Interviewer: The target is an HTH luxR-type domain-containing protein: MSIWHTFQKFFRPETTPVSQRSFALEGDLLVSLEQLARYRGSTPRKVAADLLERELQLVEVERETWEKWQSLTEREQQVAALICLQYRTHQIATRLQIAPETVRSHVHNILHKMDLPNRIALRQLLTGWDFSSWA

The starting antibody Fv, numbered sequentially along each chain, is: VH: QVQLVQSGAEVKKPGASVKVSCKASGYTFLVRSIHWVRQAPGQRLEWMGDILPAINYTGYNQKFKGRVTITRDTSASTAYMELSSLRSEDTAVYYCARHKNRSLDSWGQGTLVTVSS VL: DIVMTQSPLSLPVTPGEPASISCRSRQSLQNDDGLIGLAWYLQKPGQSPQLLIYKASERASGVPDRFSGSGSGTDFTLKISRVEAEDVGVYYCFQSFDQPYTFGGGTKLEIK

Co-folded model of the target and the binder:
Amino acid sequence: MSIWHTFQKFFRPETTPVSQRSFALEGDLLVSLEQLARYRGSTPRKVAADLLERELQLVEVERETWEKWQSLTEREQQVAALICLQYRTHQIATRLQIAPETVRSHVHNILHKMDLPNRIALRQLLTGWDFSSWA
Amino acid sequence: QVQLVQSGAEVKKPGASVKVSCKASGYTFLVRSIHWVRQAPGQRLEWMGDILPAINYTGYNQKFKGRVTITRDTSASTAYMELSSLRSEDTAVYYCARHKNRSLDSWGQGTLVTVSS
Amino acid sequence: DIVMTQSPLSLPVTPGEPASISCRSRQSLQNDDGLIGLAWYLQKPGQSPQLLIYKASERASGVPDRFSGSGSGTDFTLKISRVEAEDVGVYYCFQSFDQPYTFGGGTKLEIK
Repeated sequence: MSIWHTFQKFFRPETTPVSQRSFALEGDLLVSLEQLARYRGSTPRKVAADLLERELQLVEVERETWEKWQSLTEREQQVAALICLQYRTHQIATRLQIAPETVRSHVHNILHKMDLPNRIALRQLLTGWDFSSWA
Repeated sequence: QVQLVQSGAEVKKPGASVKVSCKASGYTFLVRSIHWVRQAPGQRLEWMGDILPAINYTGYNQKFKGRVTITRDTSASTAYMELSSLRSEDTAVYYCARHKNRSLDSWGQGTLVTVSS
Repeated sequence: DIVMTQSPLSLPVTPGEPASISCRSRQSLQNDDGLIGLAWYLQKPGQSPQLLIYKASERASGVPDRFSGSGSGTDFTLKISRVEAEDVGVYYCFQSFDQPYTFGGGTKLEIK
């Protein structure tokens, strides 16, 4: 599932004010953070905060993308999957037994619902998704 | 609360470049596109382009092709718009705005760029 | 580019009276699922634009219910049921259906 769920299971804040909480890090993770901080000319605290902020943002991107995917119709999901497998319009039309103009209409609907400008952006957003079973 | 805070006003000579920043807060920066819109004195609003920060994907209004570059710094939650080869008709207020629900729901305060010889 | 035409260009209104602003696009702003890429903005003097309506008829958060949007296809309308002094400014329609995204020419609402 998402890394967000994993983070919630492993991080247990100690008793501190709601706006500020701390976590203890030790072992190989702490050593790695110290080494990275030296490389960047920073502190382990700042490096850890930056890494966590980036990961939390990526979790939110994945959550939003999943919600938009769920707003697609079954046929739109089929078309989107085949786009991500790099099928061209005519190949999609043949595979799904529909007219090429119908494929183009589905593509427009997919891009509208997913707030994306074109097929290239769609493929990039879904790069980590596994559509191989739809091949 | 969502805020987009832009860099300050600029005065430039023809032929120079300008780079305007837009720092986002109050939401997850990577999730939403940032759009750039300008407004010349007495004119309508004009869309220049956008960036989806999560995948660093940009789109541009072809009117500005070759002169506009939109970038972002994810660690600073900041988008940038750079306009090169400035002309006097580029004098305008430049806005950044967040995309949500097929609309631009939150706008920066605007950055006046004046191009004069 | 999808041309967006607003009317009227200037709209003087007596306080408390209704107002209506029209926006017409040269191409449909609606897909075959009925999803509409049309929004309305108000730009008050000296301020950034602010979102009033998105998807043709959905009020943005914090927008008073005297504002409503309607329309489909190529013809869209913004209505203000009772105009207040704070409503003065320039109103713009905006299409987010196809890039490049485009704005209407604006309608200046004034109190007479």

Designer: Every structure and every change in binding discussed here is computed, not measured.

Interviewer: What does heavy-chain L30I+V31I do in CDR-H1?

Designer: It gives a large predicted loss against the starting design, our reference. Heavy-chain L30 rests against target Q57 and L58, and heavy-chain V31 against target E60, V61 and E64. The variant cannot be placed reliably. Both replacements remain hydrophobic, so shape may matter at one or both sites.

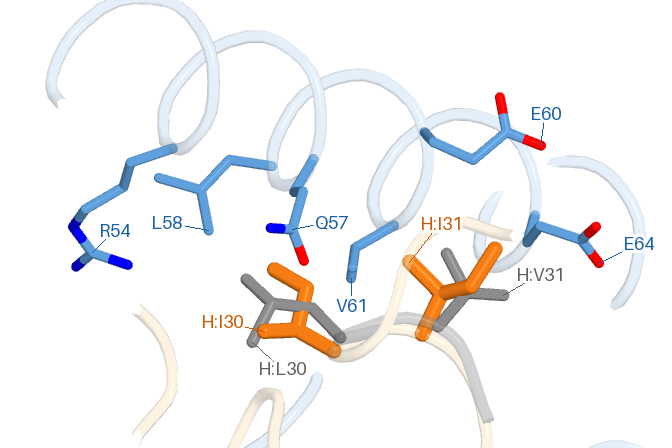
Heavy-chain L30I+V31I overlaid on the reference pose near target Q57, L58 and V61, with old side chains gray, new ones orange and target residues blue. Each close-up shows one of several predicted models, with close polar atoms joined by dashes; the text goes by what most predictions agree on, which may be fewer bonds.

Interviewer: And light-chain D33G, in CDR-L1?

Designer: It is predicted to bind far more weakly. The aspartate hydrogen-bonds to target N109 and forms a salt bridge with target K113, despite lying near the target's acidic E76. With glycine, no dependable pose emerges, perhaps because those bonds are unavailable and the loop is more flexible.

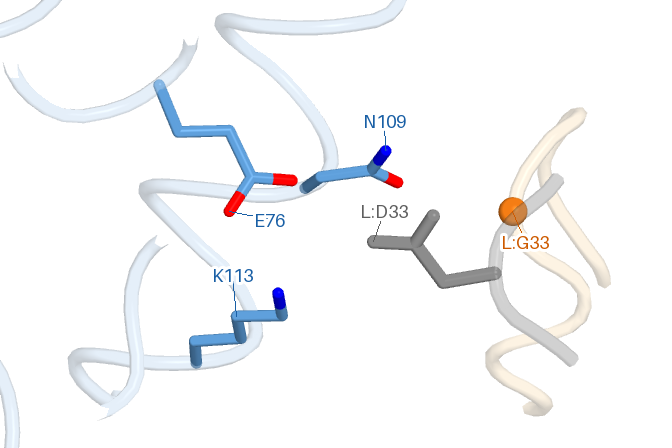
Light-chain D33G beside target E76, N109 and K113.

Interviewer: What about heavy-chain Y57W + light-chain D33N?

Designer: The pair underperforms badly in silico. Heavy-chain Y57, in CDR-H2, lies against target P117, I120, A121 and Q124 and hydrogen-bonds to target N118. Tryptophan is bulkier and lacks the hydroxyl, while asparagine removes the light-chain aspartate's charge. Either could matter, and the new binding geometry is uncertain.

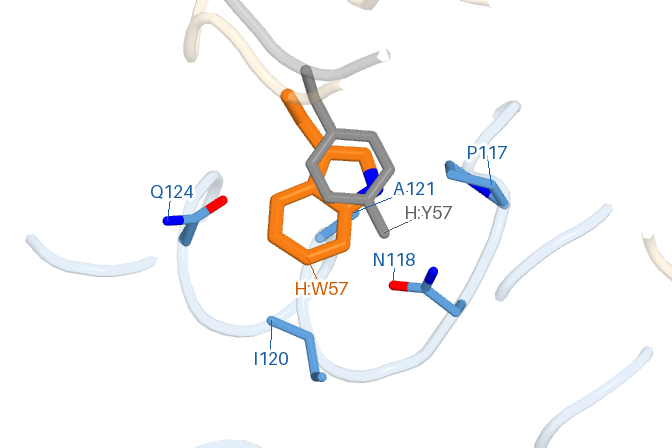
Heavy-chain Y57W among target P117, N118, I120, A121 and Q124.

Interviewer: How does heavy-chain L30I + light-chain F97S fare?

Designer: It is predicted to weaken binding sharply. Light-chain F97, in CDR-L3, leans on target H108, and serine offers much less surface for that. However, the variant has no trustworthy pose, and the heavy-chain isoleucine could also be responsible.

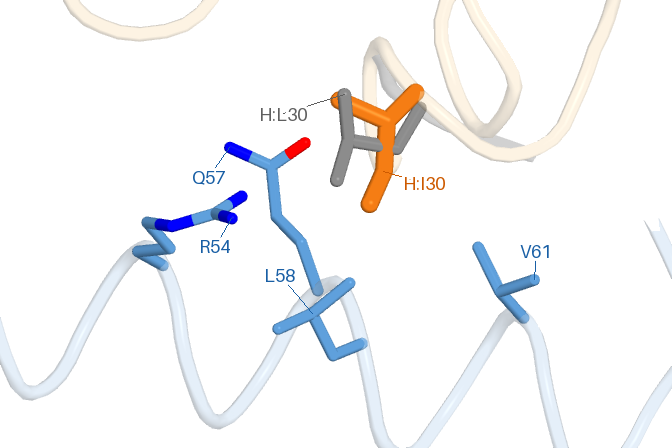
Heavy-chain L30I overlaid on the reference pose, near target Q57 and L58.

Interviewer: What happens with heavy-chain S33A + light-chain I36Y?

Designer: That is a predicted gain, and the variant becomes the reference. Heavy-chain position 33, in CDR-H1, has no persistent target contact before or after, and light-chain position 36, in CDR-L1, only grazes target H112 either way. Heavy-chain L52 newly meets target P117, suggesting an indirect adjustment that I cannot assign to either edit.

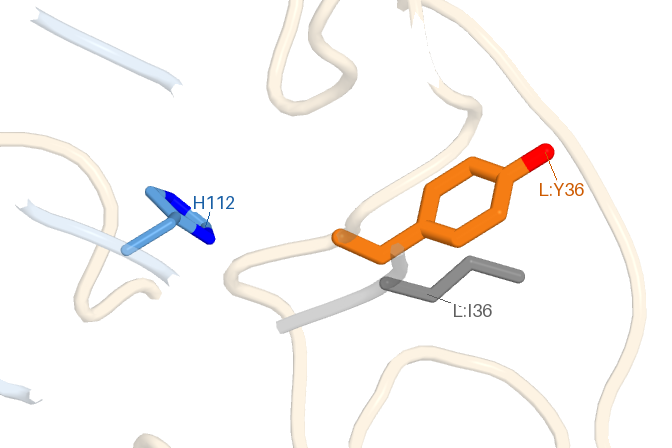
Light-chain I36Y beside target H112.

Interviewer: And heavy-chain T28I+F29L, in CDR-H1?

Designer: The predicted loss is large. Isoleucine keeps the threonine's contacts with target Q57 and E60, while leucine loses the phenylalanine's faint touch on Q57. Elsewhere, heavy-chain L30 gains target V61 and heavy-chain I55 loses target L125. These small shifts hardly explain the result, though the phenylalanine may support the loop from within.

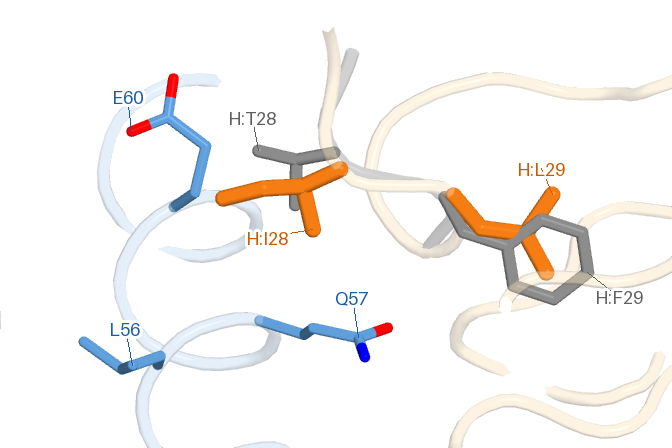
Heavy-chain T28I+F29L near target L56, Q57 and E60.

Interviewer: What comes of heavy-chain Y57D + light-chain D33L?

Designer: This variant is predicted to bind much more weakly, and its placement is unresolved. Aspartate replaces the ring covering target I120, A121 and Q124 with a short charged group, and leucine's side chain cannot hydrogen-bond to target N109. Both are plausible costs.

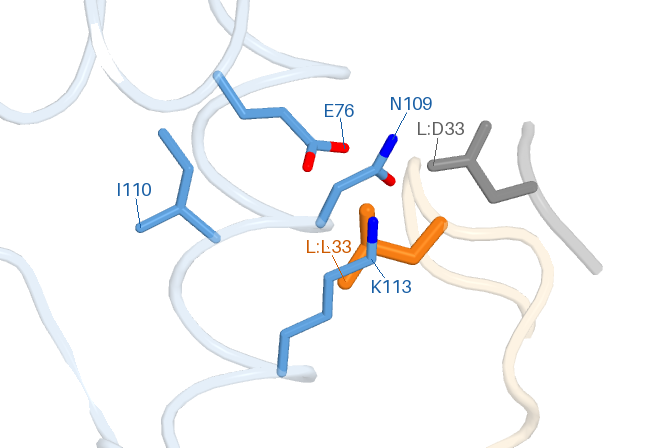
Light-chain D33L overlaid on the reference pose, near target E76, N109 and K113.

Interviewer: How about heavy-chain R32N+N101S?

Designer: It outperforms the reference in silico, so both edits carry forward. In CDR-H1, the arginine forms a salt bridge with target E64 but sits near the target's positive K68; asparagine has no lasting contact. In CDR-H3, position 101 goes from brushing target D115 to making a backbone hydrogen bond with it. That bond, reduced repulsion or both may outweigh the lost salt bridge.

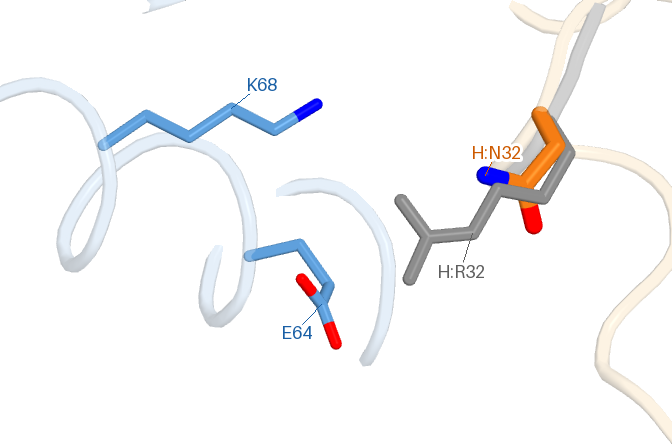
Heavy-chain R32N near target E64 and K68.

Interviewer: What does heavy-chain I55M+S101R do?

Designer: It brings a large predicted loss. In CDR-H2, the isoleucine touches target A121, Q124 and L125, whereas methionine misses A121. With arginine at heavy-chain 101, the backbone bond to target D115 disappears. Packing also lapses between heavy-chain Y57 and target N118, and between light-chain L35 and target K113, so the cost may be spread widely.

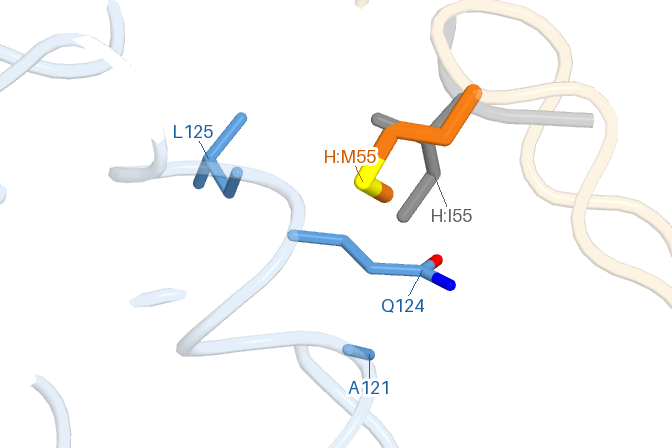
Heavy-chain I55M beside target A121, Q124 and L125.

Interviewer: And heavy-chain V31W+Y57N?

Designer: Together they are predicted to weaken binding greatly. Tryptophan may crowd the target helix where valine fits against E60, V61 and E64, and asparagine probably cannot cover the tyrosine's patch from target N118 to Q124. Without a reliable pose, both remain inferences.

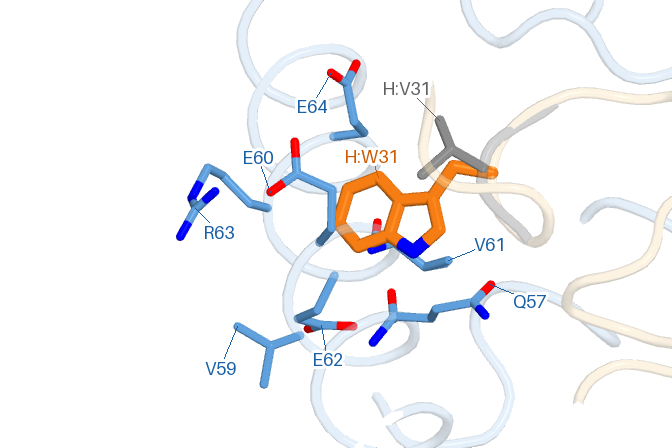
Heavy-chain V31W overlaid on the reference pose, near target E60, V61 and E64.

Interviewer: Where does heavy-chain S101W + light-chain D33N land?

Designer: It underperforms in silico. Tryptophan only skims target D115, losing the backbone bond as arginine does, which suggests a small residue suits this spot. The light-chain asparagine removes the like charge near target E76 but touches target N109 without the hydrogen bond. Light-chain L35 also loses target K113. The two edits' effects cannot be separated.

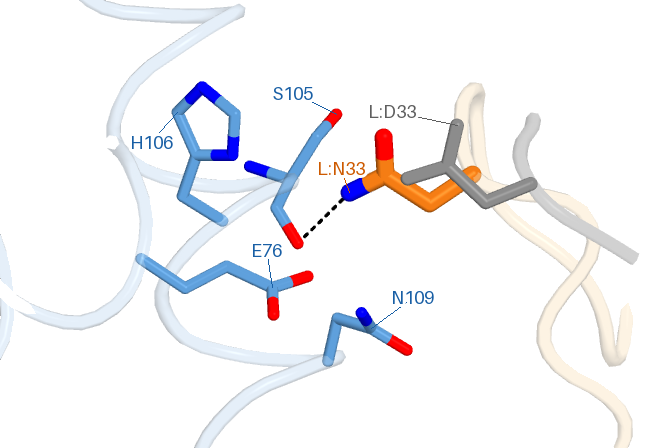
Light-chain D33N near target E76, S105, H106 and N109.

Interviewer: What about heavy-chain L30T + light-chain L35A?

Designer: That variant is predicted to bind far more weakly. Light-chain L35, in CDR-L1, spans target N109, H112 and K113, while heavy-chain L30 meets target Q57 and L58. Shortening both probably removes useful hydrophobic surface, although the modelled complex is too uncertain to show it.

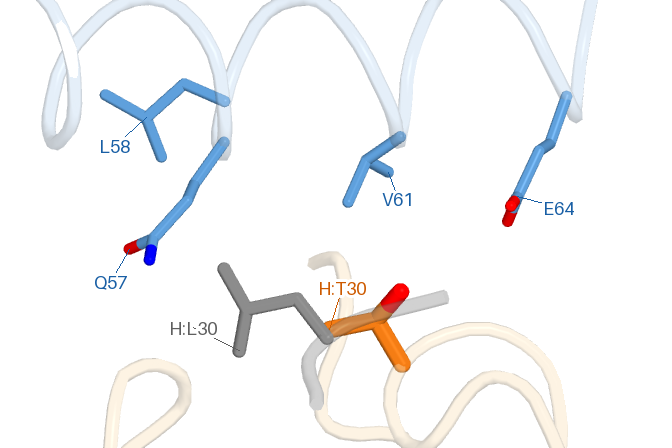
Heavy-chain L30T near target Q57, L58 and V61.

Interviewer: And heavy-chain H99F, in CDR-H3?

Designer: It is predicted to strengthen binding and joins the reference. Both rings lie against target D115, but heavy-chain R102 now also presses on D115 and hydrogen-bonds to the backbone of target L111. Light-chain N31 gains packing with target H108. The less polar ring may seat the surrounding loops better.

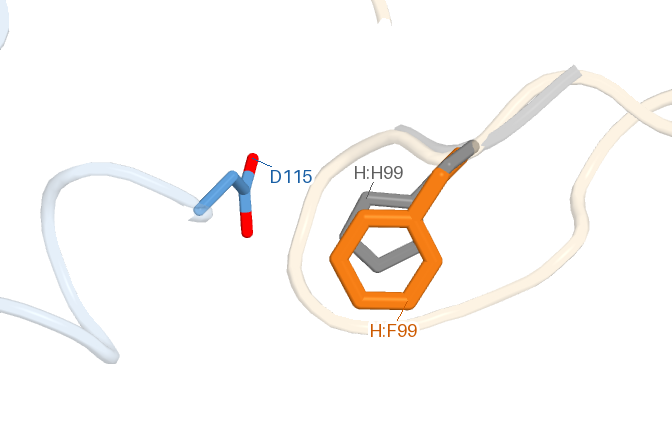
Heavy-chain H99F beside target D115.

Interviewer: How does heavy-chain R102K + light-chain S96Y compare?

Designer: The result is a predicted loss. In CDR-H3, arginine engages target L111, H112 and D115, while lysine makes only glancing contacts. The CDR-L3 tyrosine gains packing against target H112, but heavy-chain S101 loses its bond to target D115, and light-chain N31 its packing with target H108 and N109. Positive charge alone may not replace arginine's broad hydrogen-bonding group.

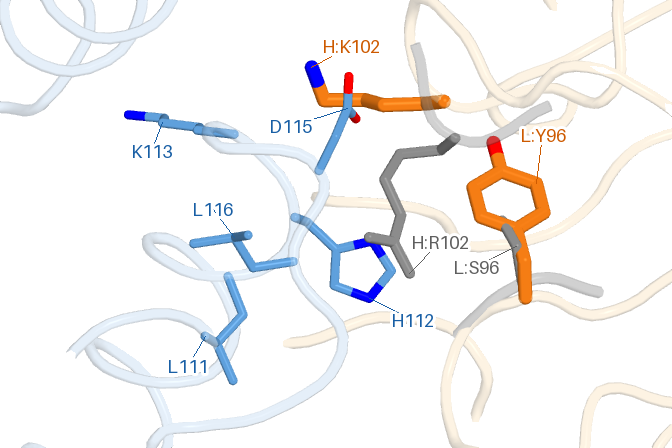
Heavy-chain R102K + light-chain S96Y around target L111, H112 and D115.

Interviewer: What happens with heavy-chain F29L+R102E?

Designer: It underperforms by a wide margin in silico. Glutamate keeps contact with target H112 and the backbone bond to target D115, but loses the bond to target L111 and brings negative charge near D115. Heavy-chain L30 loses its backbone bond to target Q57, and light-chain N31 again loses packing. Heavy-chain F29L also features in an earlier large predicted loss, so it may contribute.

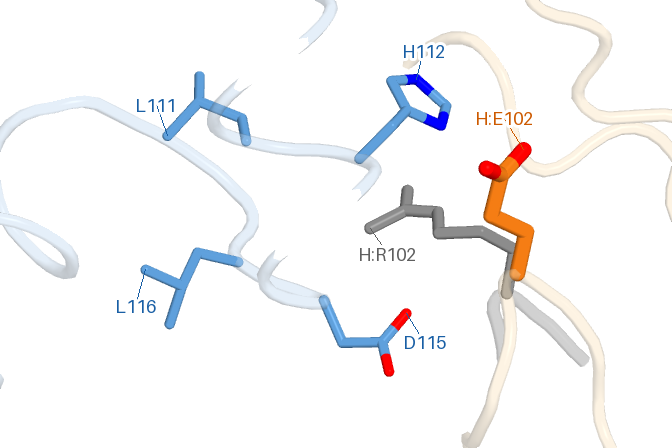
Heavy-chain R102E near target L111, H112, D115 and L116.

Interviewer: Which design is best overall?

Designer: The one with heavy-chain R32N+S33A+H99F+N101S and light-chain I36Y, which is predicted to bind far more tightly than the start and has a confidently modelled interface: VH: QVQLVQSGAEVKKPGASVKVSCKASGYTFLVNAIHWVRQAPGQRLEWMGDILPAINYTGYNQKFKGRVTITRDTSASTAYMELSSLRSEDTAVYYCARFKSRSLDSWGQGTLVTVSS VL: DIVMTQSPLSLPVTPGEPASISCRSRQSLQNDDGLYGLAWYLQKPGQSPQLLIYKASERASGVPDRFSGSGSGTDFTLKISRVEAEDVGVYYCFQSFDQPYTFGGGTKLEIK

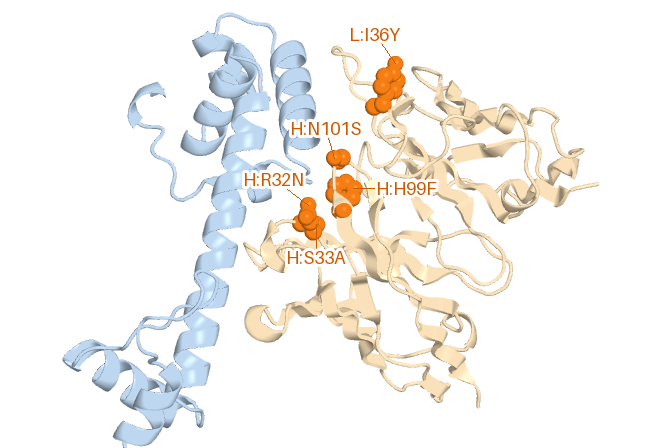
The final complex, with the target pale blue, the binder pale orange and side chains that differ from the start as orange spheres.

Interviewer: So what does this target want from a binder?

Designer: The predictions favor aliphatic side chains, heavy-chain L30 and V31, along the target helix from Q57 to E64. They favor branched heavy-chain I55 and aromatic, hydrogen-bonding Y57 over target N118 to L125. Around target D115, the preferred heavy-chain set is a nonpolar ring at 99, a small serine at 101 and arginine at 102. Along target H108 to K113, light-chain N31, D33 and D98 supply hydrogen bonds, while light-chain L35 and F97 supply packing. Positions with little direct contact may help indirectly.

The predictions argue against glycine at light-chain 33. More tentatively, since these edits come in pairs, they discourage reshaping or shrinking the hydrophobic contact residues, replacing heavy-chain F29, Y57 or R102, and putting bulk at heavy-chain 101.